# Substitutions in a nanobody against the protease Prp

The target was the ribosomal processing cysteine protease Prp from Bacillota.

Target sequence: MTEVVLFRDTEHNIVGYVAEGHSGYGEHGEDIVCAAISVLTQTALLSLNRVCEIREKDIEFELEDGYIRAMLSGDIEAEAREKANIVLGSMTVGLESVAEQYPDFITLKYREVD

Starting nanobody, numbered sequentially along the chain: EVQLQASGGGFVQPGGSLRLSCAASGSISGLNSIGWFRQAPGKEREFVSAILVQFESGSYYADSVKGRFTISRDNSKNTVYLQMNSLRAEDTATYYCAPTLLLGSVSSVAYWGQGTQVTVSS

Predicted starting complex, target first:
Amino acid sequence: MTEVVLFRDTEHNIVGYVAEGHSGYGEHGEDIVCAAISVLTQTALLSLNRVCEIREKDIEFELEDGYIRAMLSGDIEAEAREKANIVLGSMTVGLESVAEQYPDFITLKYREVD
Amino acid sequence: EVQLQASGGGFVQPGGSLRLSCAASGSISGLNSIGWFRQAPGKEREFVSAILVQFESGSYYADSVKGRFTISRDNSKNTVYLQMNSLRAEDTATYYCAPTLLLGSVSSVAYWGQGTQVTVSS
Repeated sequence: MTEVVLFRDTEHNIVGYVAEGHSGYGEHGEDIVCAAISVLTQTALLSLNRVCEIREKDIEFELEDGYIRAMLSGDIEAEAREKANIVLGSMTVGLESVAEQYPDFITLKYREVD
Repeated sequence: EVQLQASGGGFVQPGGSLRLSCAASGSISGLNSIGWFRQAPGKEREFVSAILVQFESGSYYADSVKGRFTISRDNSKNTVYLQMNSLRAEDTATYYCAPTLLLGSVSSVAYWGQGTQVTVSS
């Protein structure tokens, strides 16, 4: 079971995420779900820097086996923030689709932050 | 296409140290991540450590090596290093470095180059 938490600001844009519990590769045919979550969350992290041009210092992130966390931090220019909204929104669409198709393997939750 | 070559293996006593090198034939800036993997005799290939090429602090370790191994890179030499400290007999394996799309995923490696042998013997 993988738990994914999406963090939203007061404008309802995604500002970060945590995914935990996706380290059980290959044990029960759940490789597809774990791989999907991993690709979505890791690609989003890479895209914040490569596509949105957000500096590494303005992204708080942590990677461990079966765990990824990323949070936008610092002073981010409005144009870069708009690109990040699109990138993280796209990731969210993908995660929601996985959760709808595989409800026994993923829990998706939302949290508000200021 | 960037080619990666692992080197620096050898024989070492338990508790010893080795540093492995992963030299690229060209710039690594277009890769997502570079990982170290290992295969002991009679075992499947397993993840050891990886680094996100885009981030200076984007390193990741298997639980079995965390605290003992350190991955790093030198952009001026297009080389990634694996510093292995406090080596144990169970670290004996052929070590490979490869570009990877997914951190920690053996299945995301498109091809395997030659590895470098690390032997930890008491």

All structures were modelled, and every effect on binding reported here came from computation rather than experiment.

## The CDR2 loop

Predicted binding to the target under S59D was preserved. Ser59 of CDR2 had only grazed target Leu63, and aspartate made no lasting contact, so the position seemed to contribute little. Small gains and losses elsewhere appeared to cancel, and the starting design remained the parent.

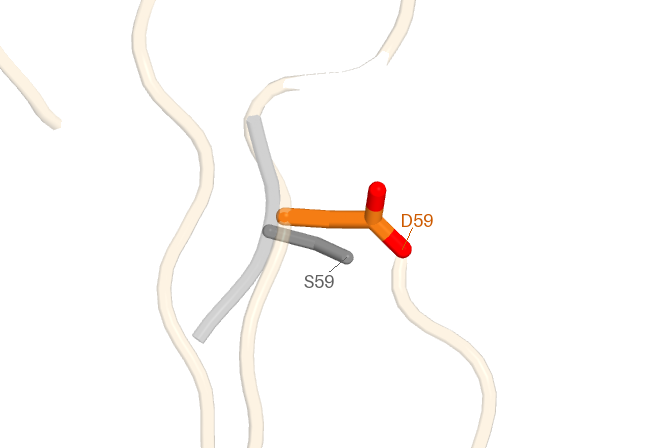
S59D, with no target residue near enough to draw; close-ups show old side chains in gray, new ones in orange and target residues in blue. Throughout, dashed lines are the polar contacts of just the one model drawn; the text counts only contacts that most of the models share.

It seemed from the modelling that Q54F/F55T/E56Y/L102I left affinity far lower, and no reliable bound pose emerged. In the parent, Gln54 had hydrogen-bonded to target Asn49, Arg50 and the Leu46 backbone, while Phe55 lay against target Leu45, Asn49, Glu56 and Phe61. Losing both the amide and that ring was a plausible cause, but the substitutions at binder Glu56 and CDR3 Leu102 could have shared the blame.

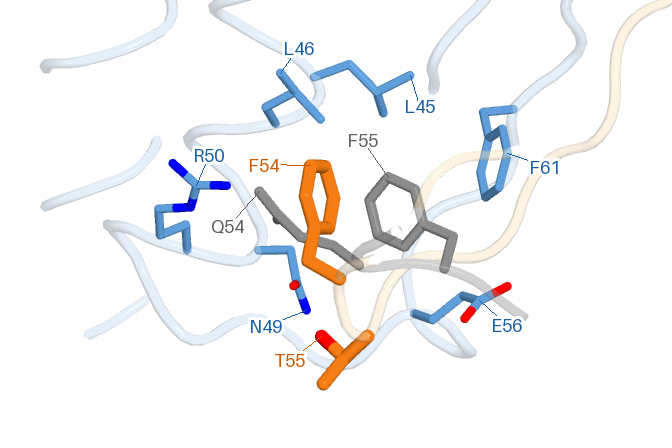
Q54F and F55T laid onto the parent's pose, with target Leu45, Leu46, Asn49, Arg50, Glu56 and Phe61.

The S57P substitution severely compromised predicted affinity, again leaving no dependable pose. Ser57 had hydrogen-bonded to target Glu56 through both backbone and side chain. Proline has neither a backbone NH nor a hydroxyl, and its ring may also have bent CDR2 out of shape.

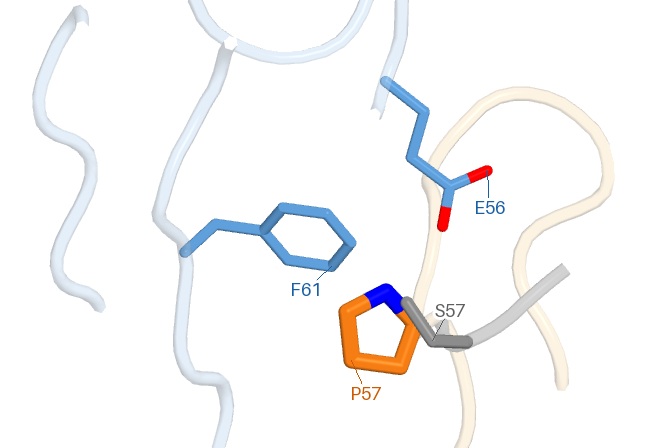
S57P laid onto the parent's pose, with target Glu56 and Phe61.

## CDR1 and CDR3

Introduced into the binder, S33Q/L102A/S105G/S107R was a predicted improvement for binding. The serines it replaced had made no persistent contacts. Now Gln33 in CDR1 hydrogen-bonded to target Gln42, and Arg107 in CDR3 formed a salt bridge with target Asp31. Ala102 gave up the leucine's packing on target Val39, and Gly105 only brushed target Asp65.

The pose shifted, bringing framework Phe47 against target Asp65 and binder Phe55 against target Leu46, while binder Asn32 let go of target Leu46 and Arg50. Longer polar side chains had plausibly reached partners that serine could not, though this design alone could not divide the credit. It became the parent.

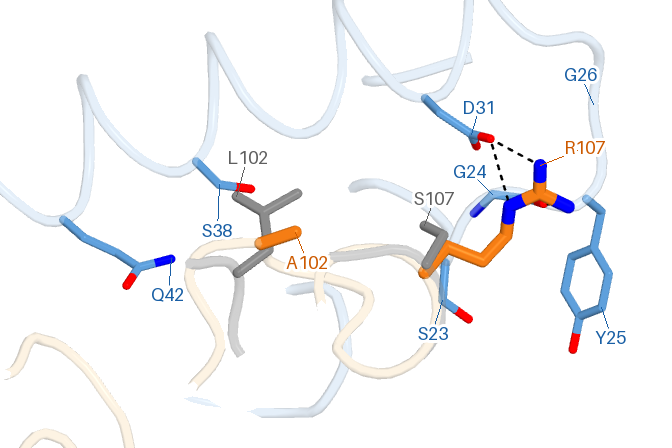
S107R and L102A, with the old binder laid onto the new pose, near target Ser23 to Gly26, Asp31, Ser38 and Gln42.

Within the new parent, R107G decreased computed affinity. Glycine kept neither the packing nor the salt bridge with target Asp31, and binder Leu103 came away from target Gly66 and Tyr67. This suggested that the arginine helped hold CDR3 in place.

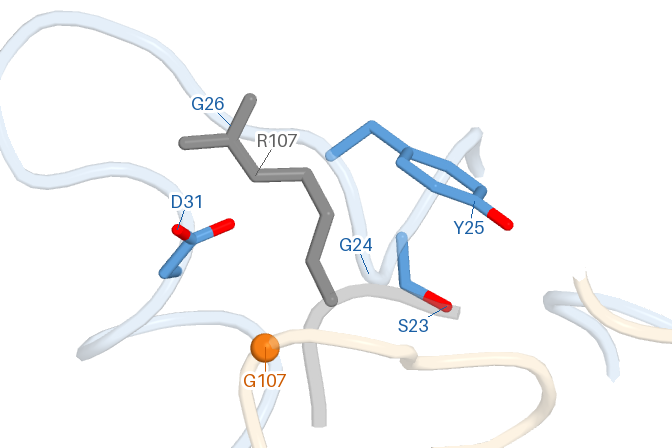
R107G, with target Ser23 to Gly26 and Asp31.

The L103P form was predicted to grip the target less tightly. Leu103 of CDR3 had nestled among target Ala19, Ser38, Gly66, Tyr67 and Ile68, its backbone hydrogen-bonding to Ser38 and Gly66. Proline only rested against target Gln42. The site appeared to need both a protruding hydrophobic side chain and a backbone free to form hydrogen bonds.

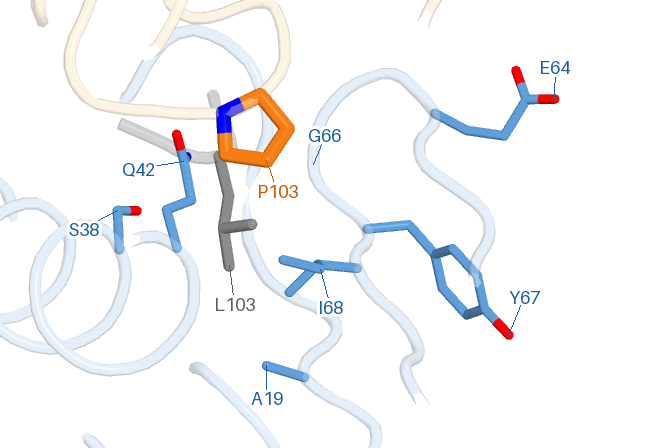
L103P, with target Ala19, Ser38, Gln42, Glu64 and Gly66 to Ile68.

Modelled binding under Q33S was impaired. The restored serine was hardly within reach of target Gln42, and the hydrogen bond disappeared. This single reversion indicated that glutamine had contributed to the earlier gain, probably through its extra length.

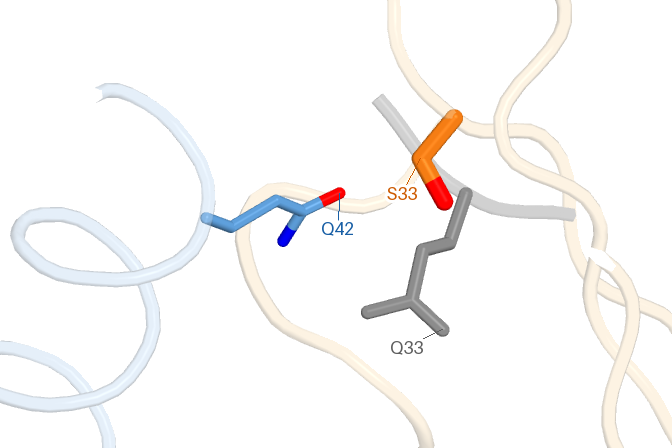
Q33S, with target Gln42.

## The target's helix from Gln42 to Arg50

The prediction suggested that F55R left affinity much lower, with no trustworthy pose. Phe55 had covered target Leu45, Leu46, Asn49, Glu56 and Phe61. Arginine might have paired with that glutamate, but a flexible, charged side chain was probably a poor replacement for a ring on the leucines and phenylalanine.

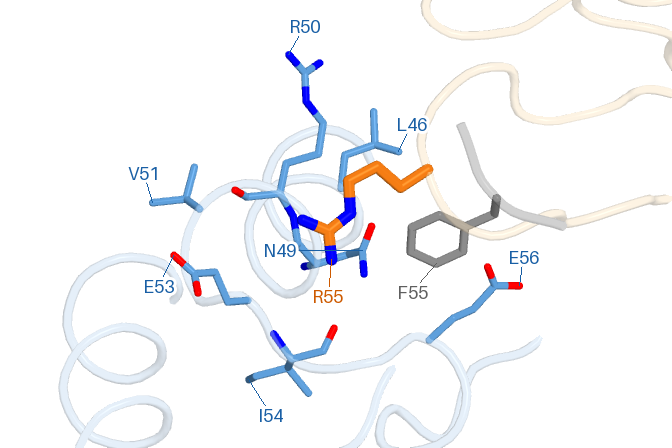
F55R laid onto the parent's pose, with target residues including Leu46, Asn49, Arg50 and Glu56.

The Q33A/Q54F/G105S/V106A substitutions sharply compromised computed affinity. Ala33 lost the hydrogen bond to target Gln42, and Phe54 still lay against target Leu46 and Arg50 but could not hydrogen-bond to the arginine. Ser105 and Ala106 made no lasting contacts, while framework Phe47 and Tyr60 left target Asp65. The missing amides were plausible causes, although no substitution was isolated.

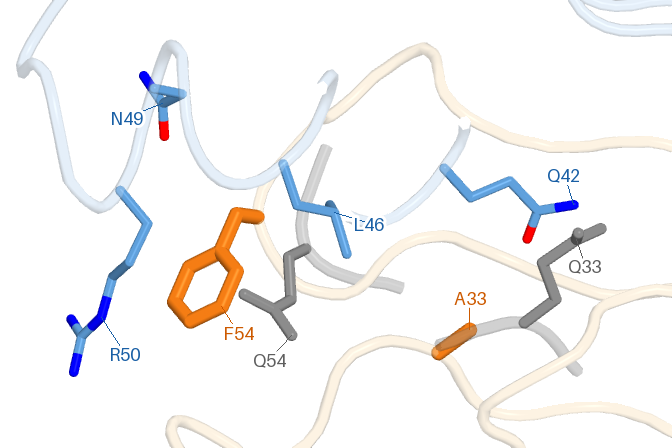
Q54F and Q33A, with target Gln42, Leu46, Asn49 and Arg50.

Introduced into CDR2, E56H was a predicted setback for binding. Histidine kept the backbone hydrogen bond to the target's own Glu56 and added one through its side chain, which looked favorable locally. However, hydrogen bonds from binder Gln54 to target Arg50 and from binder Leu103 to target Ser38 vanished, and those losses may have outweighed it.

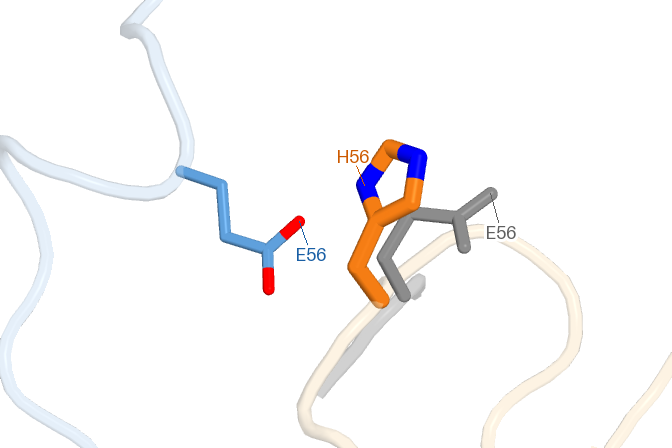
E56H in the binder, with the target's Glu56.

Within CDR1, Q33Y greatly decreased modelled affinity. Tyrosine still hydrogen-bonded to target Gln42 and also packed against it, but the pose moved. Binder Phe47, Leu52 and Phe55 lost their respective contacts with target Asp65, Leu63 and Leu46. With serine apparently too short and tyrosine too bulky, glutamine seemed to fit the available space.

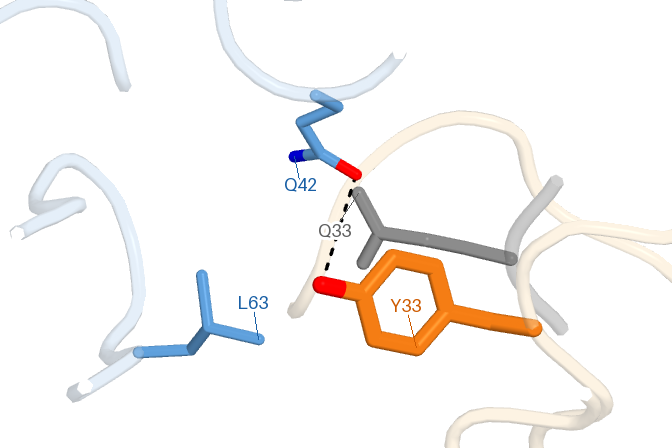
Q33Y, with target Gln42 and Leu63.

The L52V/F55N/E56P/A102S form was expected to grip far less tightly, and no convincing pose was found. It shortened Leu52, which had lain on target Leu46 and Leu63, removed the Phe55 ring and put proline where the binder backbone had bonded to target Glu56. Any of these, or the serine in CDR3, could have contributed.

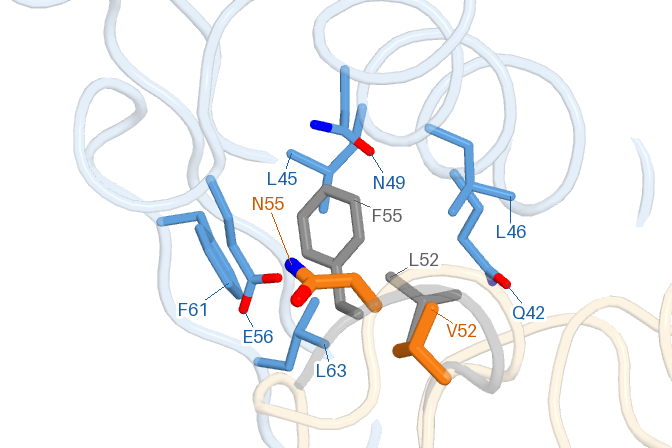
F55N and L52V laid onto the parent's pose, with target Gln42, Leu45, Leu46, Asn49, Glu56, Phe61 and Leu63.

Predicted binding under L52M was improved. Methionine kept the contact with target Leu63 and reached Leu45 where leucine had touched Leu46, so a longer, more flexible hydrophobic chain seemed to suit this patch. In CDR3, the Ala102 backbone gained a hydrogen bond to target Ser38 and Leu103 met target Glu20, although binder Gln33 lost its bond to target Gln42. This design became the parent.

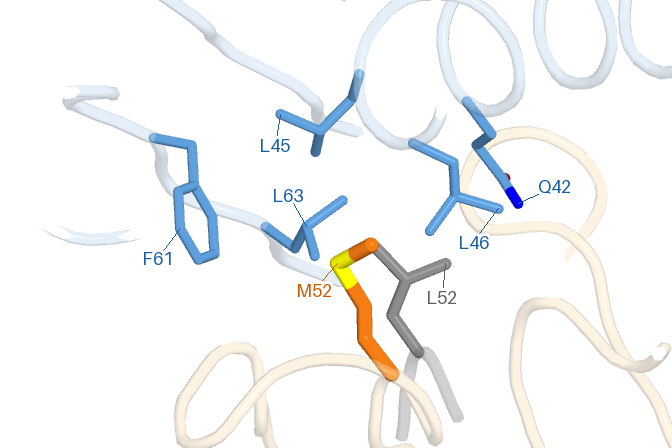
L52M, with target Gln42, Leu45, Leu46, Phe61 and Leu63.

## CDR3 around target Ser38

It appeared from the computation that A102G left affinity lower. The Ala102 backbone had hydrogen-bonded to target Ser38, Gln42 and Gly66, whereas glycine retained only the Gly66 bond. Binder Leu101 also left target Ser38. Alanine's methyl group may have restrained the loop in a shape suited to these bonds.

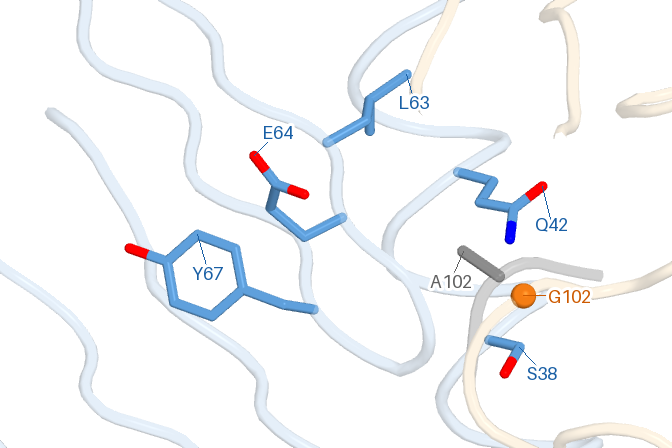
A102G, with target Ser38, Gln42, Leu63, Glu64 and Tyr67.

The L101H substitution boosted predicted affinity. Leucine had packed against target Ala35, Ser38 and Val39, while histidine both leaned on Ser38 and hydrogen-bonded to it. Binder Gln33 regained its bond to target Gln42, though the backbones of binder Ala102 and Leu103 lost theirs to target Ser38. A polar ring was plausibly a better match for the serine hydroxyl, and this design was carried forward.

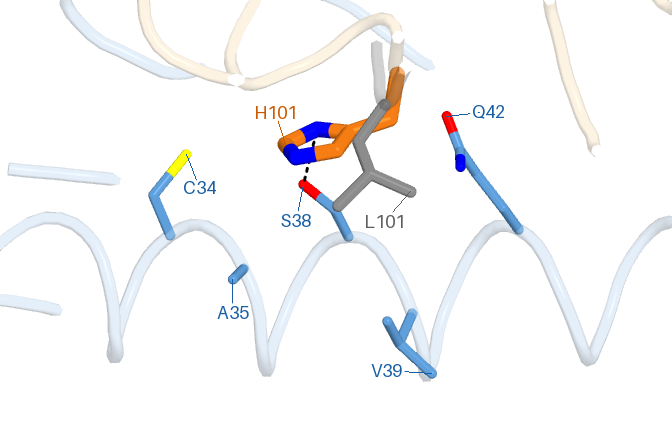
L101H, with target Cys34, Ala35, Ser38, Val39 and Gln42.

Introduced into this parent, V109P was a setback for modelled binding. Neither valine nor proline made sustained contact with the target. Yet binder His101 lost its hydrogen bond to target Ser38, and binder Arg107 lost the one it had by now formed with the target Tyr25 backbone. Proline probably acted indirectly, by reshaping CDR3.

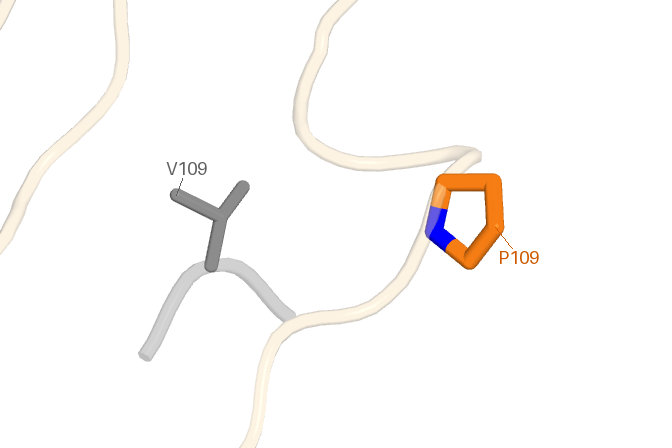
V109P, with the old binder laid onto the new pose and no target residue near enough to draw.

Within the binder, M52L/H101L/A102P/R107G decreased predicted affinity. Leu52 did not reach target Leu45, and Leu101 traded the hydrogen bond to target Ser38 for nonpolar contacts. Pro102 kept the backbone bond to target Gly66 but not that to Gln42, and Gly107 only skimmed the loop around target Tyr25. The result agreed with the single substitutions at binder positions 52, 101 and 107, but left proline's own effect unknown.

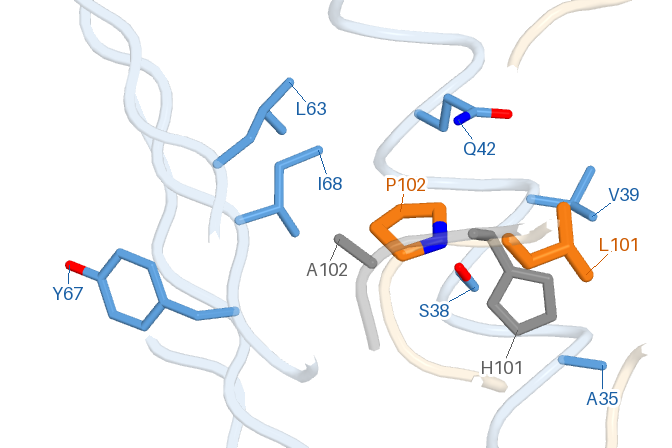
A102P and H101L, with target Ala35, Ser38, Val39, Gln42, Leu63, Tyr67 and Ile68.

## Asn32 and the edge of CDR2

The N32S/Q54M/S57M/G58W form was predicted to grip much less tightly. Ser32 hydrogen-bonded to target Gln42, Met54 packed against target Leu45, Leu46 and Phe61, and Trp58 spread over target Phe61 to Leu63. But the methionines gave up hydrogen bonds to target Arg50 and Glu56, and binder Glu56 came close to the like-charged target Glu56. Binder Met52, Phe55 and His101 also lost contacts. The added hydrophobic bulk seemed not to repay these losses.

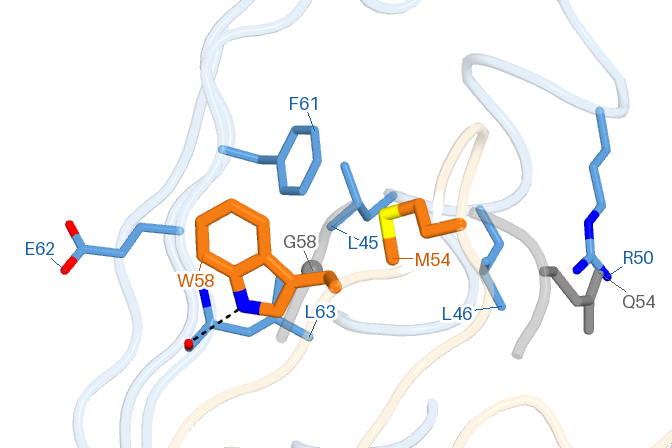
Q54M and G58W, with target Leu45, Leu46, Arg50 and Phe61 to Leu63.

Computed binding under N32R/E56T/G58S/R107Y was strongly impaired. Arg32 reached target Thr43 and Leu46, Thr56 added a hydrogen bond to target Glu56, and Ser58 scarcely met the target. Tyr107 lost arginine's hold on target Tyr25, and the side chains of binder Ser57 and His101 lost their hydrogen bonds. These losses may have explained the drop, but it could not be assigned to one substitution.

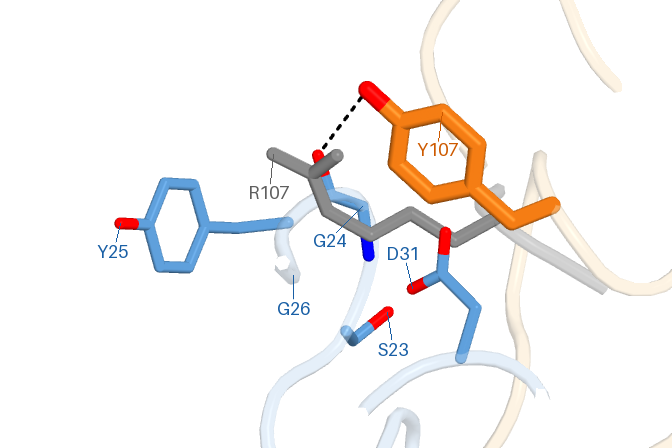
R107Y, with target Ser23 to Gly26 and Asp31.

## What the target wanted from a binder

The best design carried S33Q/L52M/L101H/L102A/S105G/S107R. It was predicted to bind far better than the starting nanobody, and its interface was modelled with confidence.

Final sequence: EVQLQASGGGFVQPGGSLRLSCAASGSISGLNQIGWFRQAPGKEREFVSAIMVQFESGSYYADSVKGRFTISRDNSKNTVYLQMNSLRAEDTATYYCAPTHALGGVRSVAYWGQGTQVTVSS

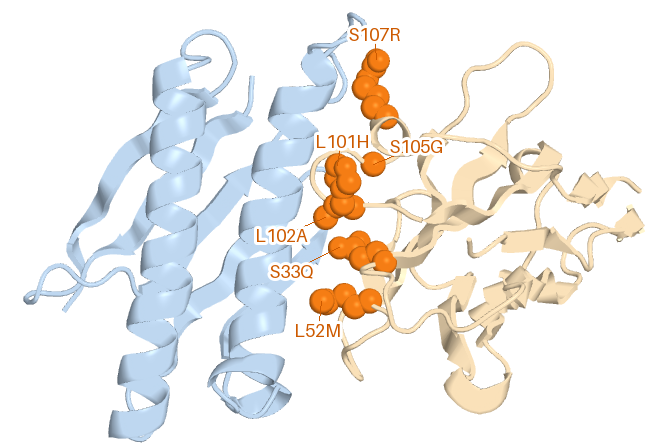
The final complex, with the target in pale blue, the binder in pale orange and side chains that differ from the start as orange spheres.

The predictions favored two hydrophobic anchors. In CDR2, flexible Met52 and aromatic Phe55 together covered target Leu45, Leu46, Phe61 and Leu63. In CDR3, Leu103 sat among target Ala19, Ile37 and Ile68.

Around these anchors, they favored polar side chains of the right reach: binder Gln33 for target Gln42, His101 for target Ser38, and Arg107 for the target region around Tyr25 and Asp31. Binder Ser57 bonded to target Glu56, and Gln54 to target Arg50, though Gln54 was never replaced alone. Alanine suited binder position 102, where the backbone made the bonds. Framework Phe47, Tyr60 and Lys66 met target Leu63 to Asp65, but were not varied.

The predictions argued against proline at binder positions 57, 103 and 109, glycine at 102 or 107, arginine at 55, histidine at 56, and a short or bulky residue at 33. A new local contact tended not to help when it came at the cost of established contacts elsewhere.